User: What is the target, and where does the antibody sit on it?

Advisor: It is an HTH LysR-type domain-containing protein from Pararhodobacter oceanensis, possibly just one domain. The site spans helices, a pair of strands and nearby loops.

User: Here are the sequences.

Target: MNDAQRDYDIARLRTFVAIVKTGDLQAAAEQLKTSHAQVSVRLRSLEDHWGVELFKRTPSGMILTAAGAALLPKARAILAESNPNPIRKRHDPGG

Starting antibody Fv: VH: QVQLQESGPGLVAPSQSLSITCTVSGFSLTIYRVNWVRQPPGKGLEWLGMIAHRGSTFYNSALKSRLSISKDNSKSQVFLKMNSLHTDDTARYYCARGFTGAFDYWGQGTTVTVSS VL: DIVLTQSPASLSASVGETVTITCRASGNIEIYLAWYQQKQGKSPQLLVYYASLLGDGVPSRFSGSGSGTQYSLKINSLQPDDFGSYYCQHFYDPPLTFGGGTKLEIK

The predicted pose of the binder on its target:
């Protein structure tokens, strides 16, 4: 596994968390400073990898499926370990 | 740091309109939703409505005809307007940042008393 | 509109006890439920979202569970700082609604 593949895996998890926080693909793209298309591609790639849908659309925005809710704590743990300061139990509600 | 702060009129007469401003900092209104919630003295929380980052609004069904939510992204301000006030509208009014469908940061709230 | 019914409306407990507060939804809201704590004179604070996920910085003695129409908030080993009011809130569909609240008092 090379660094480029690891970086892509991290980018997908960051995209997933940004969609959880904002409830919208465009808002997630703005937060990540990338395109709506890139956010959509990363989400589909992650859903294809796990073989499940991670979000559903509602009138109030995109919300997690049960599979998505199960992934979220794991995604946050993986992202925290990729932090340059690996010692952490920081309070961060994801703003 | 994320902060929200409500500013309102304090005392308002019945039949008049209420206007409250929520000033936010530490996040962008082009990215996050903002919700309005009120709490009458000694009572529970009541959701009033929300404004999404692109400007779509959703309202409490019972209050919809009297409510208007708007925002100015460049000033980091969200506005609540309620028309035709009654004494039952006396409450503490909060704005809160949407986090998914939950509310992760809240303002301190501002008390509005509707009285003759 | 979805109605959330909390019980009990109030309870008294001692520091160190374990308590459970329930929230029942009038229709299936799947997992789309949050819990808030409100201390006297203060703004609500998020404890739980998606029925079971803890908000950042929330102590692990808090836990949420449930799905469908029945949900619980459990508080292990109560601390003096845990006394106050607790509210559930759904985000299945607008309008969003809160439960009527549960007041937790020191015995």
């Amino acid at each position: 596994m090379n660094d480029a593949q690891r970086d892509y895996d991290i980018a997908r998890l960051r995209t997933f968390v940004a969609i959880v926080k904002t409830g919208d693909l465009q808002a997630a793209a703005e937060q990540l400073k990338t395109s709506h298309a890139q956010v959509s591609v990363r989400l589909r790639s992650l859903e294809d990898h796990w073989g499940v849908e991670l979000f559903k659309r509602t009138p109030s925005g995109m919300i997690l499926t049960a599979a998505g809710a199960a992934l979220l704590p794991k995604a946050r743990a993986i992202l925290a370990e990729s932090n340059p300061n690996p010692i952490r139990k920081r309070h961060d509600p994801g703003g | 740091q994320v902060q929200l702060q409500e500013s309102g009129p304090g005392l308002v007469a019945p039949s008049q309109s209420l206007s409250i401003t929520c000033t936010v900092s530490g996040f962008s209104l082009t990215i996050y939703r903002v919700n309005w919630v009120r709490q009458p003295p000694g009572k529970g929380l009541e959701w009033l409505g929300m404004i999404a980052h692109r400007g779509s609004t959703f309202y409490n069904s019972a209050l919809k005809s009297r409510l208007s939510i708007s925002k100015d992204n460049s000033k980091s301000q969200v506005f609540l307007k309620m028309n035709s006030l009654h004494t039952d509208d006396t409450a503490r009014y909060y704005c809160a940042r949407g986090f998914t469908g939950a509310f992760d940061y809240w303002g301190q709230g501002t008390t509005v008393t509707v009285s003759s | 509109d979805i109605v959330l019914t909390q019980s009990p409306a109030s309870l008294s407990a001692s520091v160190g006890e374990t308590v459970t507060i329930t929230c029942r939804a009038s229709g299936n809201i799947e997992i789309y439920l949050a819990w808030y704590q409100q201390k006297q004179g203060k703004s609500p604070q998020l404890l739980v979202y998606y029925a079971s996920l803890l908000g950042d910085g929330v102590p692990s003695r808090f836990s949420g569970s449930g799905s469908g129409t029945q949900y619980s908030l459990k508080i292990n080993s109560l601390q003096p700082d845990d006394f106050g009011s607790y509210y559930c809130q759904h985000f299945y569909d607008p309008p969003l609604t809160f439960g009527g609240g549960t007041k937790l008092e020191i015995k």

How should I read the results?

Advisor: Every structure and binding outcome here is predicted by computation, and none is measured. HC and LC mark the antibody's heavy and light chains, each numbered sequentially. Each mutant is compared with the reference, the best design so far.

User: What do HC R54Y, HC Y105L and LC Y50F do together?

Advisor: Predicted binding is much weaker, with no reliable pose. In the reference, HC Arg54 forms a salt bridge with target Asp24, while LC Tyr50 lies against target Ile63 and Leu64 and hydrogen-bonds to the Leu64 backbone. HC Tyr105 has no stable contact. Losing the charge or the LC hydroxyl could explain it.

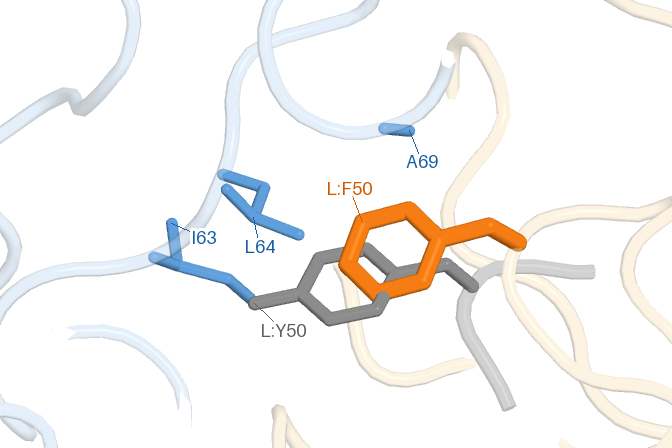
LC Y50F near target Ile63, Leu64 and Ala69, with the old side chain gray, the new one orange and target residues blue. The close-ups each come from a single predicted structure, whose polar contacts are dashed; only those that persist from model to model count as bonds in the text.

User: And HC F99P, in CDR-H3?

Advisor: It is predicted to be neutral. Proline rests against target Lys21 as phenylalanine does, so that contact apparently needs no aromatic ring.

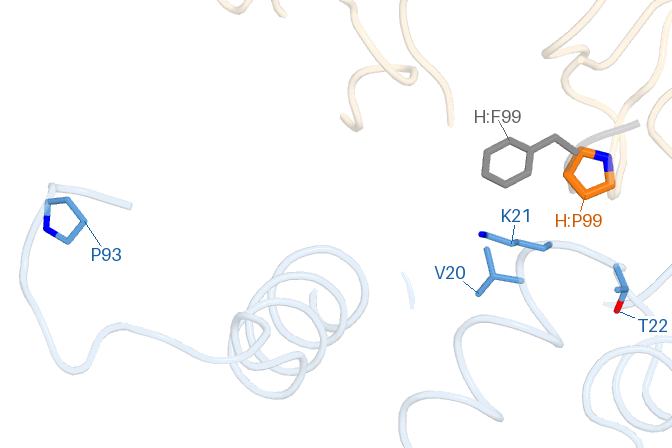
HC F99P beside target Val20, Lys21 and Thr22.

User: How about HC R97W with LC E30Y?

Advisor: The pair is strongly disfavored by the calculation, and no dependable pose emerges. Tyrosine cannot reproduce LC Glu30's salt bridge with target Lys56. HC Arg97 has no consistent target contact, but tryptophan there might disturb CDR-H3, so either mutation could be responsible.

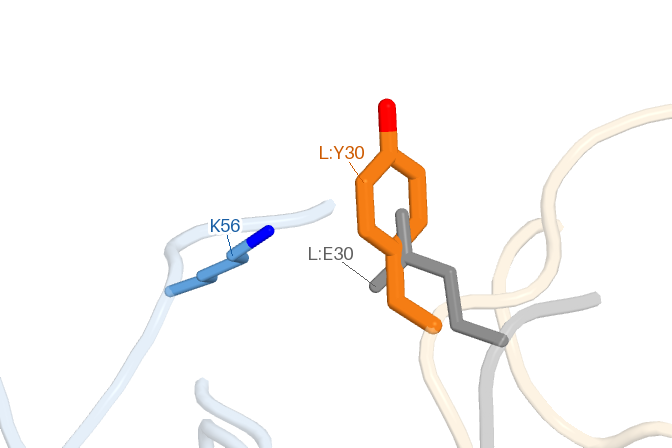
LC E30Y beside target Lys56.

User: What happens with LC Y32L?

Advisor: It comes out far behind in the prediction, without a convincing pose. LC Tyr32, in CDR-L1, covers target Ile63 and hydrogen-bonds to the Leu64 backbone. Leucine is shorter and has no hydroxyl, which suggests that hydrophobicity alone is insufficient here.

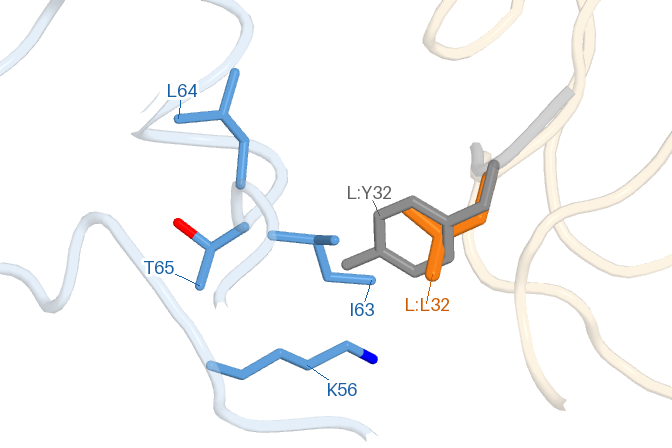
LC Y32L near target Lys56, Ile63 and Leu64.

User: What about HC T30K, HC Y32W and LC Y49D?

Advisor: This mutant underperforms badly in silico, and its placement is uncertain. In the reference, HC Thr30 grazes target Glu30 and HC Tyr32 hydrogen-bonds to target Gln31. Framework LC Tyr49 leans on target Leu72 and hydrogen-bonds to Arg76. Aspartate beside that leucine, or tryptophan's bulk, could be costly, but neither is isolated.

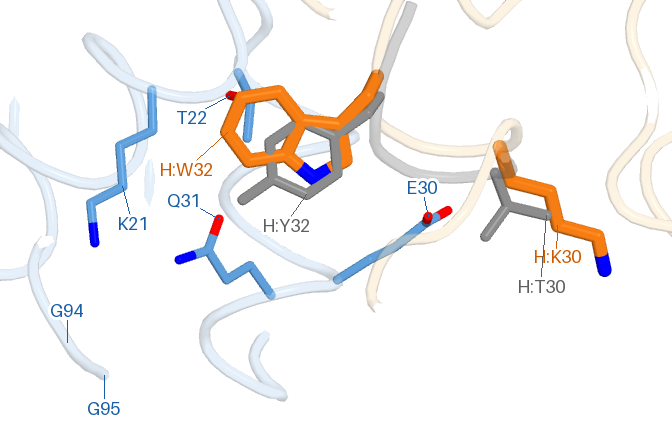
HC Y32W and T30K near target Lys21, Glu30 and Gln31.

User: And HC Y32S with LC D56L?

Advisor: Predicted binding is about the same. The HC hydrogen bond to target Gln31 disappears, as does LC Asp56's salt bridge with target Arg76; the leucine only brushes target Arg90. The pose shifts: HC Arg54 reaches target Gln26, and LC Tyr50 trades target Ile63 for Ala69. Those adjustments may offset the losses. The reference stays.

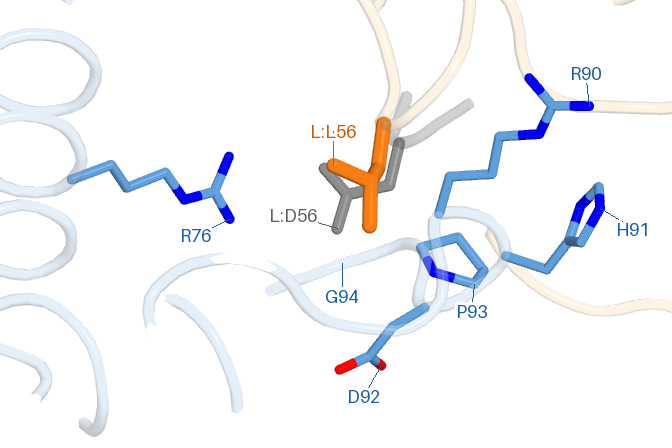
LC D56L near target Arg76, Arg90 and His91.

User: How does HC R33G with HC F99Y fare?

Advisor: The calculation disfavors it heavily and finds no trustworthy pose. In the reference, HC Arg33 hydrogen-bonds to the target Ser60 backbone and HC Phe99 meets target Lys21. Glycine removes a whole side chain and may loosen CDR-H1, whereas tyrosine adds only a hydroxyl. Glycine is the likelier cause, though that is inference.

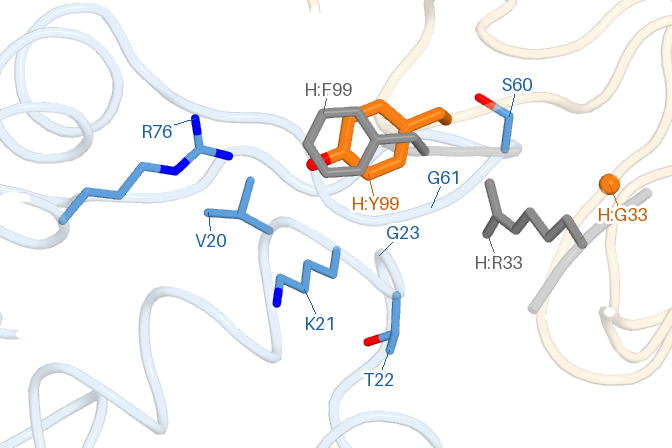
HC F99Y and R33G near target Lys21, Ser60 and Arg76.

User: What does LC D93Q do?

Advisor: It comes out level in the prediction. Neither side chain at this CDR-L3 position holds a target contact. LC Tyr50 again exchanges target Ile63 for Ala69, to no apparent benefit.

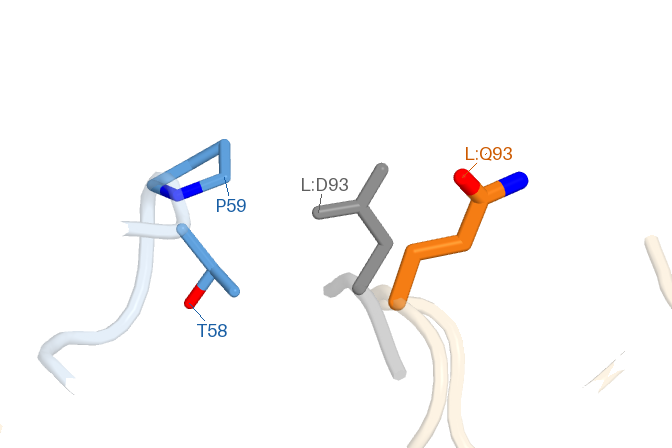
LC D93Q near target Thr58 and Pro59.

User: And HC Y105G?

Advisor: The predicted effect is neutral. Neither tyrosine nor glycine consistently touches the target from this end of CDR-H3, so the ring seems dispensable in this design.

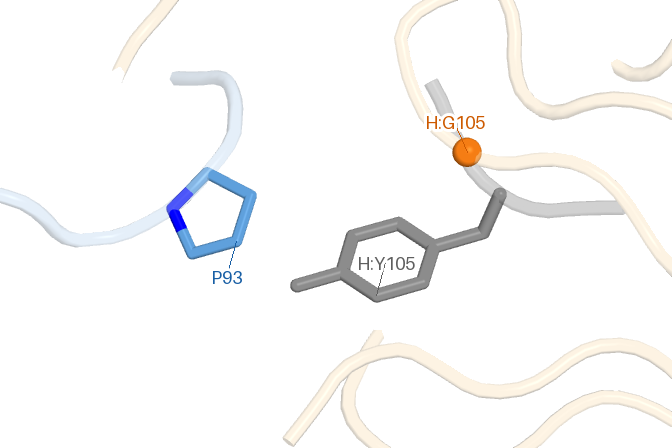
HC Y105G near target Pro93.

User: What about HC F99Y with HC T100S?

Advisor: This pair outperforms in silico and becomes the reference. HC Tyr99 keeps the contact with target Lys21 and adds a hydrogen bond to Arg76, which phenylalanine cannot make. HC Ser100, like threonine, only skims target Val20, Lys21 and Ile63, now also Met62. HC His53 switches its hydrogen bond from target Asp24 to the Thr22 backbone. The added hydroxyl plausibly helps, but the two mutations share the credit. The result also strengthens the suspicion against HC R33G.

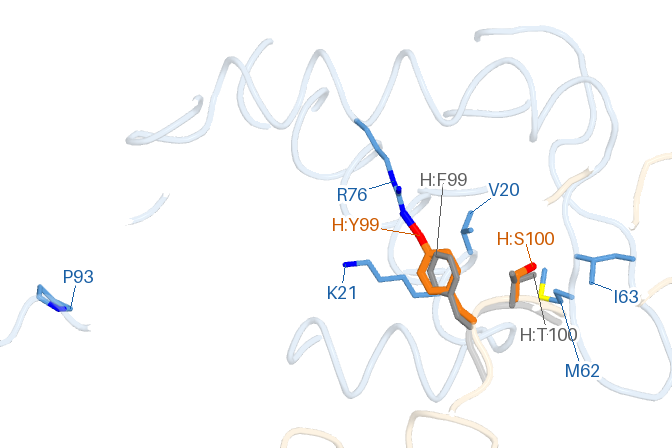
HC F99Y and T100S near target Val20, Lys21, Ile63 and Arg76.

User: How does LC L53W do?

Advisor: It is predicted to be severely deleterious, leaving no credible pose. LC Leu53, in CDR-L2, fits against target Ala69, Leu72 and Pro73. Tryptophan is probably too bulky for that helix face.

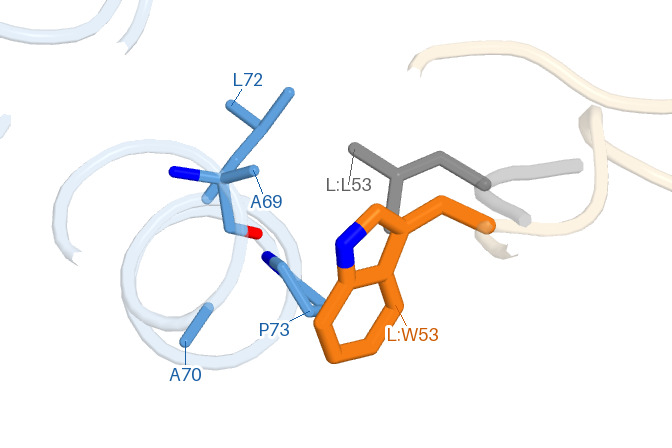
LC L53W against target Ala69, Leu72 and Pro73.

User: And LC P94L?

Advisor: The calculation favors it, and it joins the reference. LC Pro94 sits against target Ser60; leucine makes only glancing contact, while HC Met50 regains a contact with that serine. Replacing the rigid proline may let the neighboring loops settle, but the contacts do not fully explain the gain.

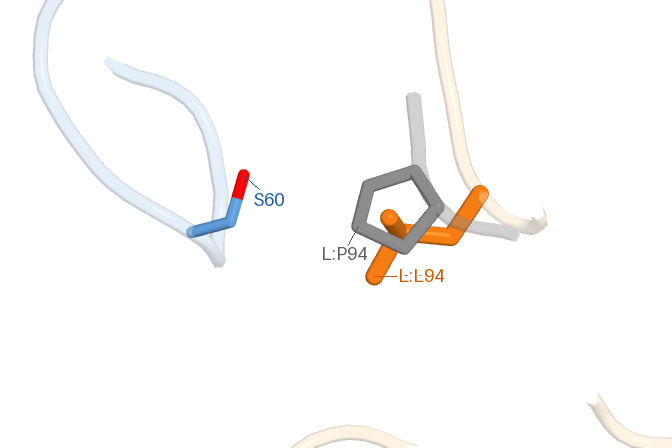
LC P94L beside target Ser60.

User: What about HC I31L with HC A52K?

Advisor: They perform on par with the reference in silico and are not kept. At HC position 31, contacts move from target Glu30 and Gln31 to Ala27 and Gln31. HC Lys52 hydrogen-bonds to the target Pro59 backbone, where alanine has no stable contact. LC Ile31 gains target Ala66, but HC His53 loses target Ala27, so the changes may cancel.

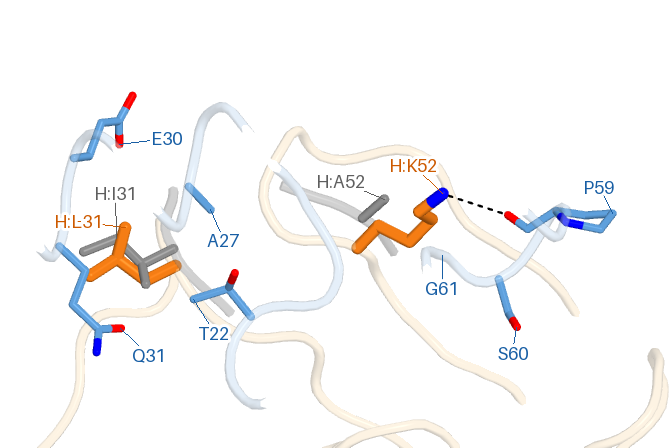
HC I31L and A52K near target Ala27, Gln31 and Pro59.

User: And HC I31L, R33M and A52K together?

Advisor: Predicted binding is stronger, and all three enter the reference. HC Met33 lies against target Ser60, replacing arginine's backbone hydrogen bond. HC Leu31 spans target Ala27, Glu30 and Gln31, while the HC Lys52 bond and LC Ile31 contact recur. Only R33M separates this mutant from the previous one, so it makes the difference in this background. Methionine may fill space that glycine would leave empty, without placing a second positive charge near HC Lys52.

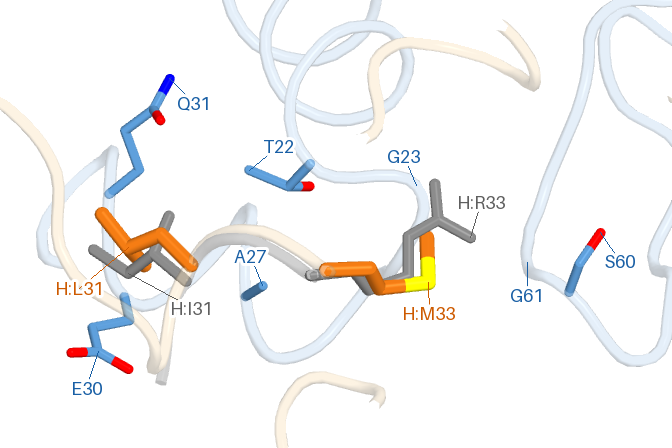
HC I31L and R33M near target Ala27, Glu30, Gln31 and Ser60.

User: What do HC K52S and HC S100Q do?

Advisor: They come out behind in the prediction. Serine loses the bond to target Pro59. HC Gln100 goes from serine's light touch to hydrogen bonds with the backbones of target Val20, Met62 and Leu64. The pose shifts, adding contacts with target Pro59 and Val20 but separating HC Thr30 from target Glu30 and HC Tyr32 from target Lys21. The new bonds apparently fail to repay those losses.

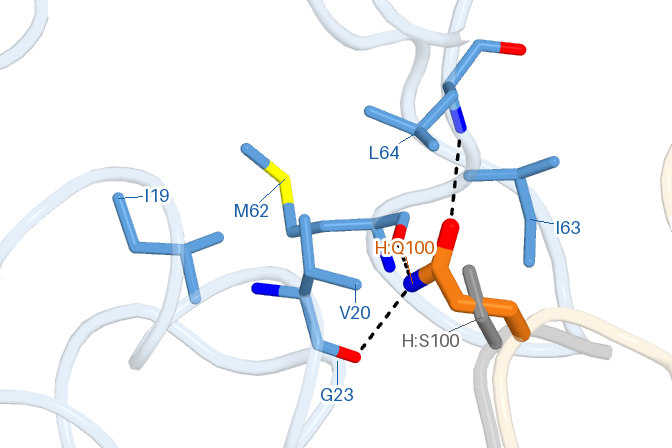
HC S100Q near target Val20, Met62 and Leu64.

User: How about HC D104N, LC Y32I and LC Y50W?

Advisor: Predicted binding is far weaker, with no settled pose. HC Asp104 only grazes target His91, but both LC tyrosines cover target Ile63 and hydrogen-bond to the Leu64 backbone. Neither replacement has a hydroxyl. Given LC Y32L, the isoleucine alone might account for this.

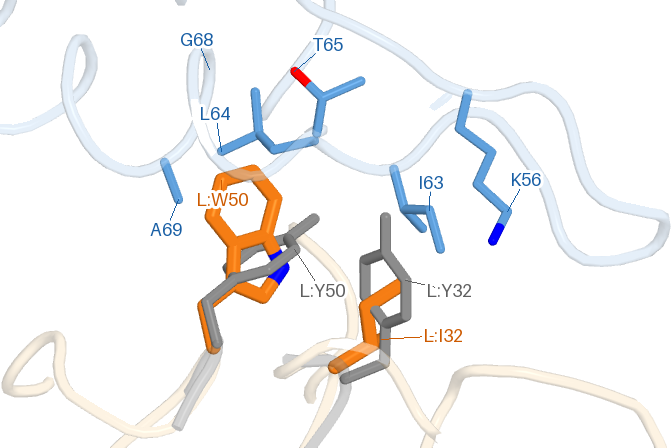
LC Y50W and Y32I, laid onto the reference pose, near target Lys56, Ile63, Leu64 and Ala69.

User: And HC Y32F?

Advisor: It is predicted to be neutral, so the reference stays. Both rings rest on target Lys21, and this hydroxyl seems unnecessary.

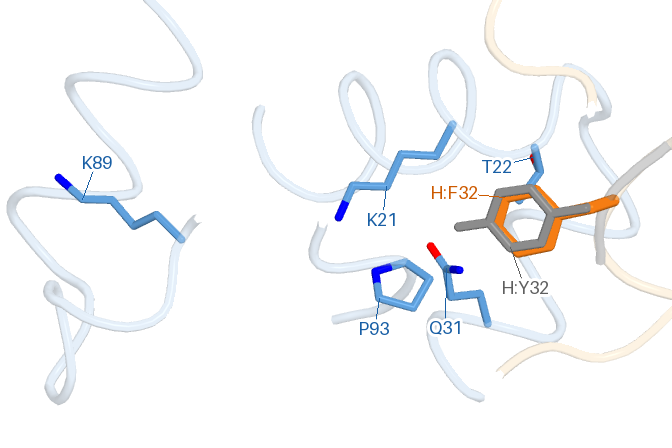
HC Y32F near target Lys21, Thr22 and Gln31.

User: Which design is best overall?

Advisor: The one carrying HC I31L, R33M, A52K, F99Y and T100S with LC P94L. It comes out far ahead of the start in the prediction, with a confidently modelled interface.

Its sequence: VH: QVQLQESGPGLVAPSQSLSITCTVSGFSLTLYMVNWVRQPPGKGLEWLGMIKHRGSTFYNSALKSRLSISKDNSKSQVFLKMNSLHTDDTARYYCARGYSGAFDYWGQGTTVTVSS VL: DIVLTQSPASLSASVGETVTITCRASGNIEIYLAWYQQKQGKSPQLLVYYASLLGDGVPSRFSGSGSGTQYSLKINSLQPDDFGSYYCQHFYDLPLTFGGGTKLEIK

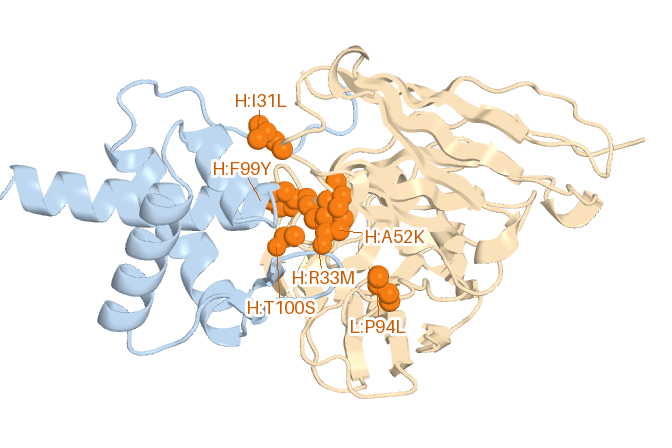
The final complex, with the target pale blue, the antibody pale orange and side chains that differ from the start as orange spheres.

User: So what does this target want from a binder?

Advisor: The predictions favor tyrosines at LC 32 and 50, covering target Ile63 and bonding to the Leu64 backbone, and a modest hydrophobic side chain at LC 53 against the helix at Ala69 and Pro73. The evidence is most direct for LC 32 and 53.

Around target Pro59 and Ser60, they favor methionine at HC 33, alongside HC Lys52 and Leu31, and leucine at LC 94. In CDR-H3, they favor Tyr99 reaching target Lys21 and Arg76, paired with a small Ser100.

It seems prudent to keep HC Arg54 opposite target Asp24, LC Glu30 opposite target Lys56 and LC Tyr49 on target Leu72, though each is changed only in combination. HC 32 and 105 and LC 56 and 93 look more tolerant.

The predictions argue against aliphatic residues at LC 32, tryptophan at LC 53 and probably glycine at HC 33, and caution against extra hydrogen bonds that come with a displaced pose.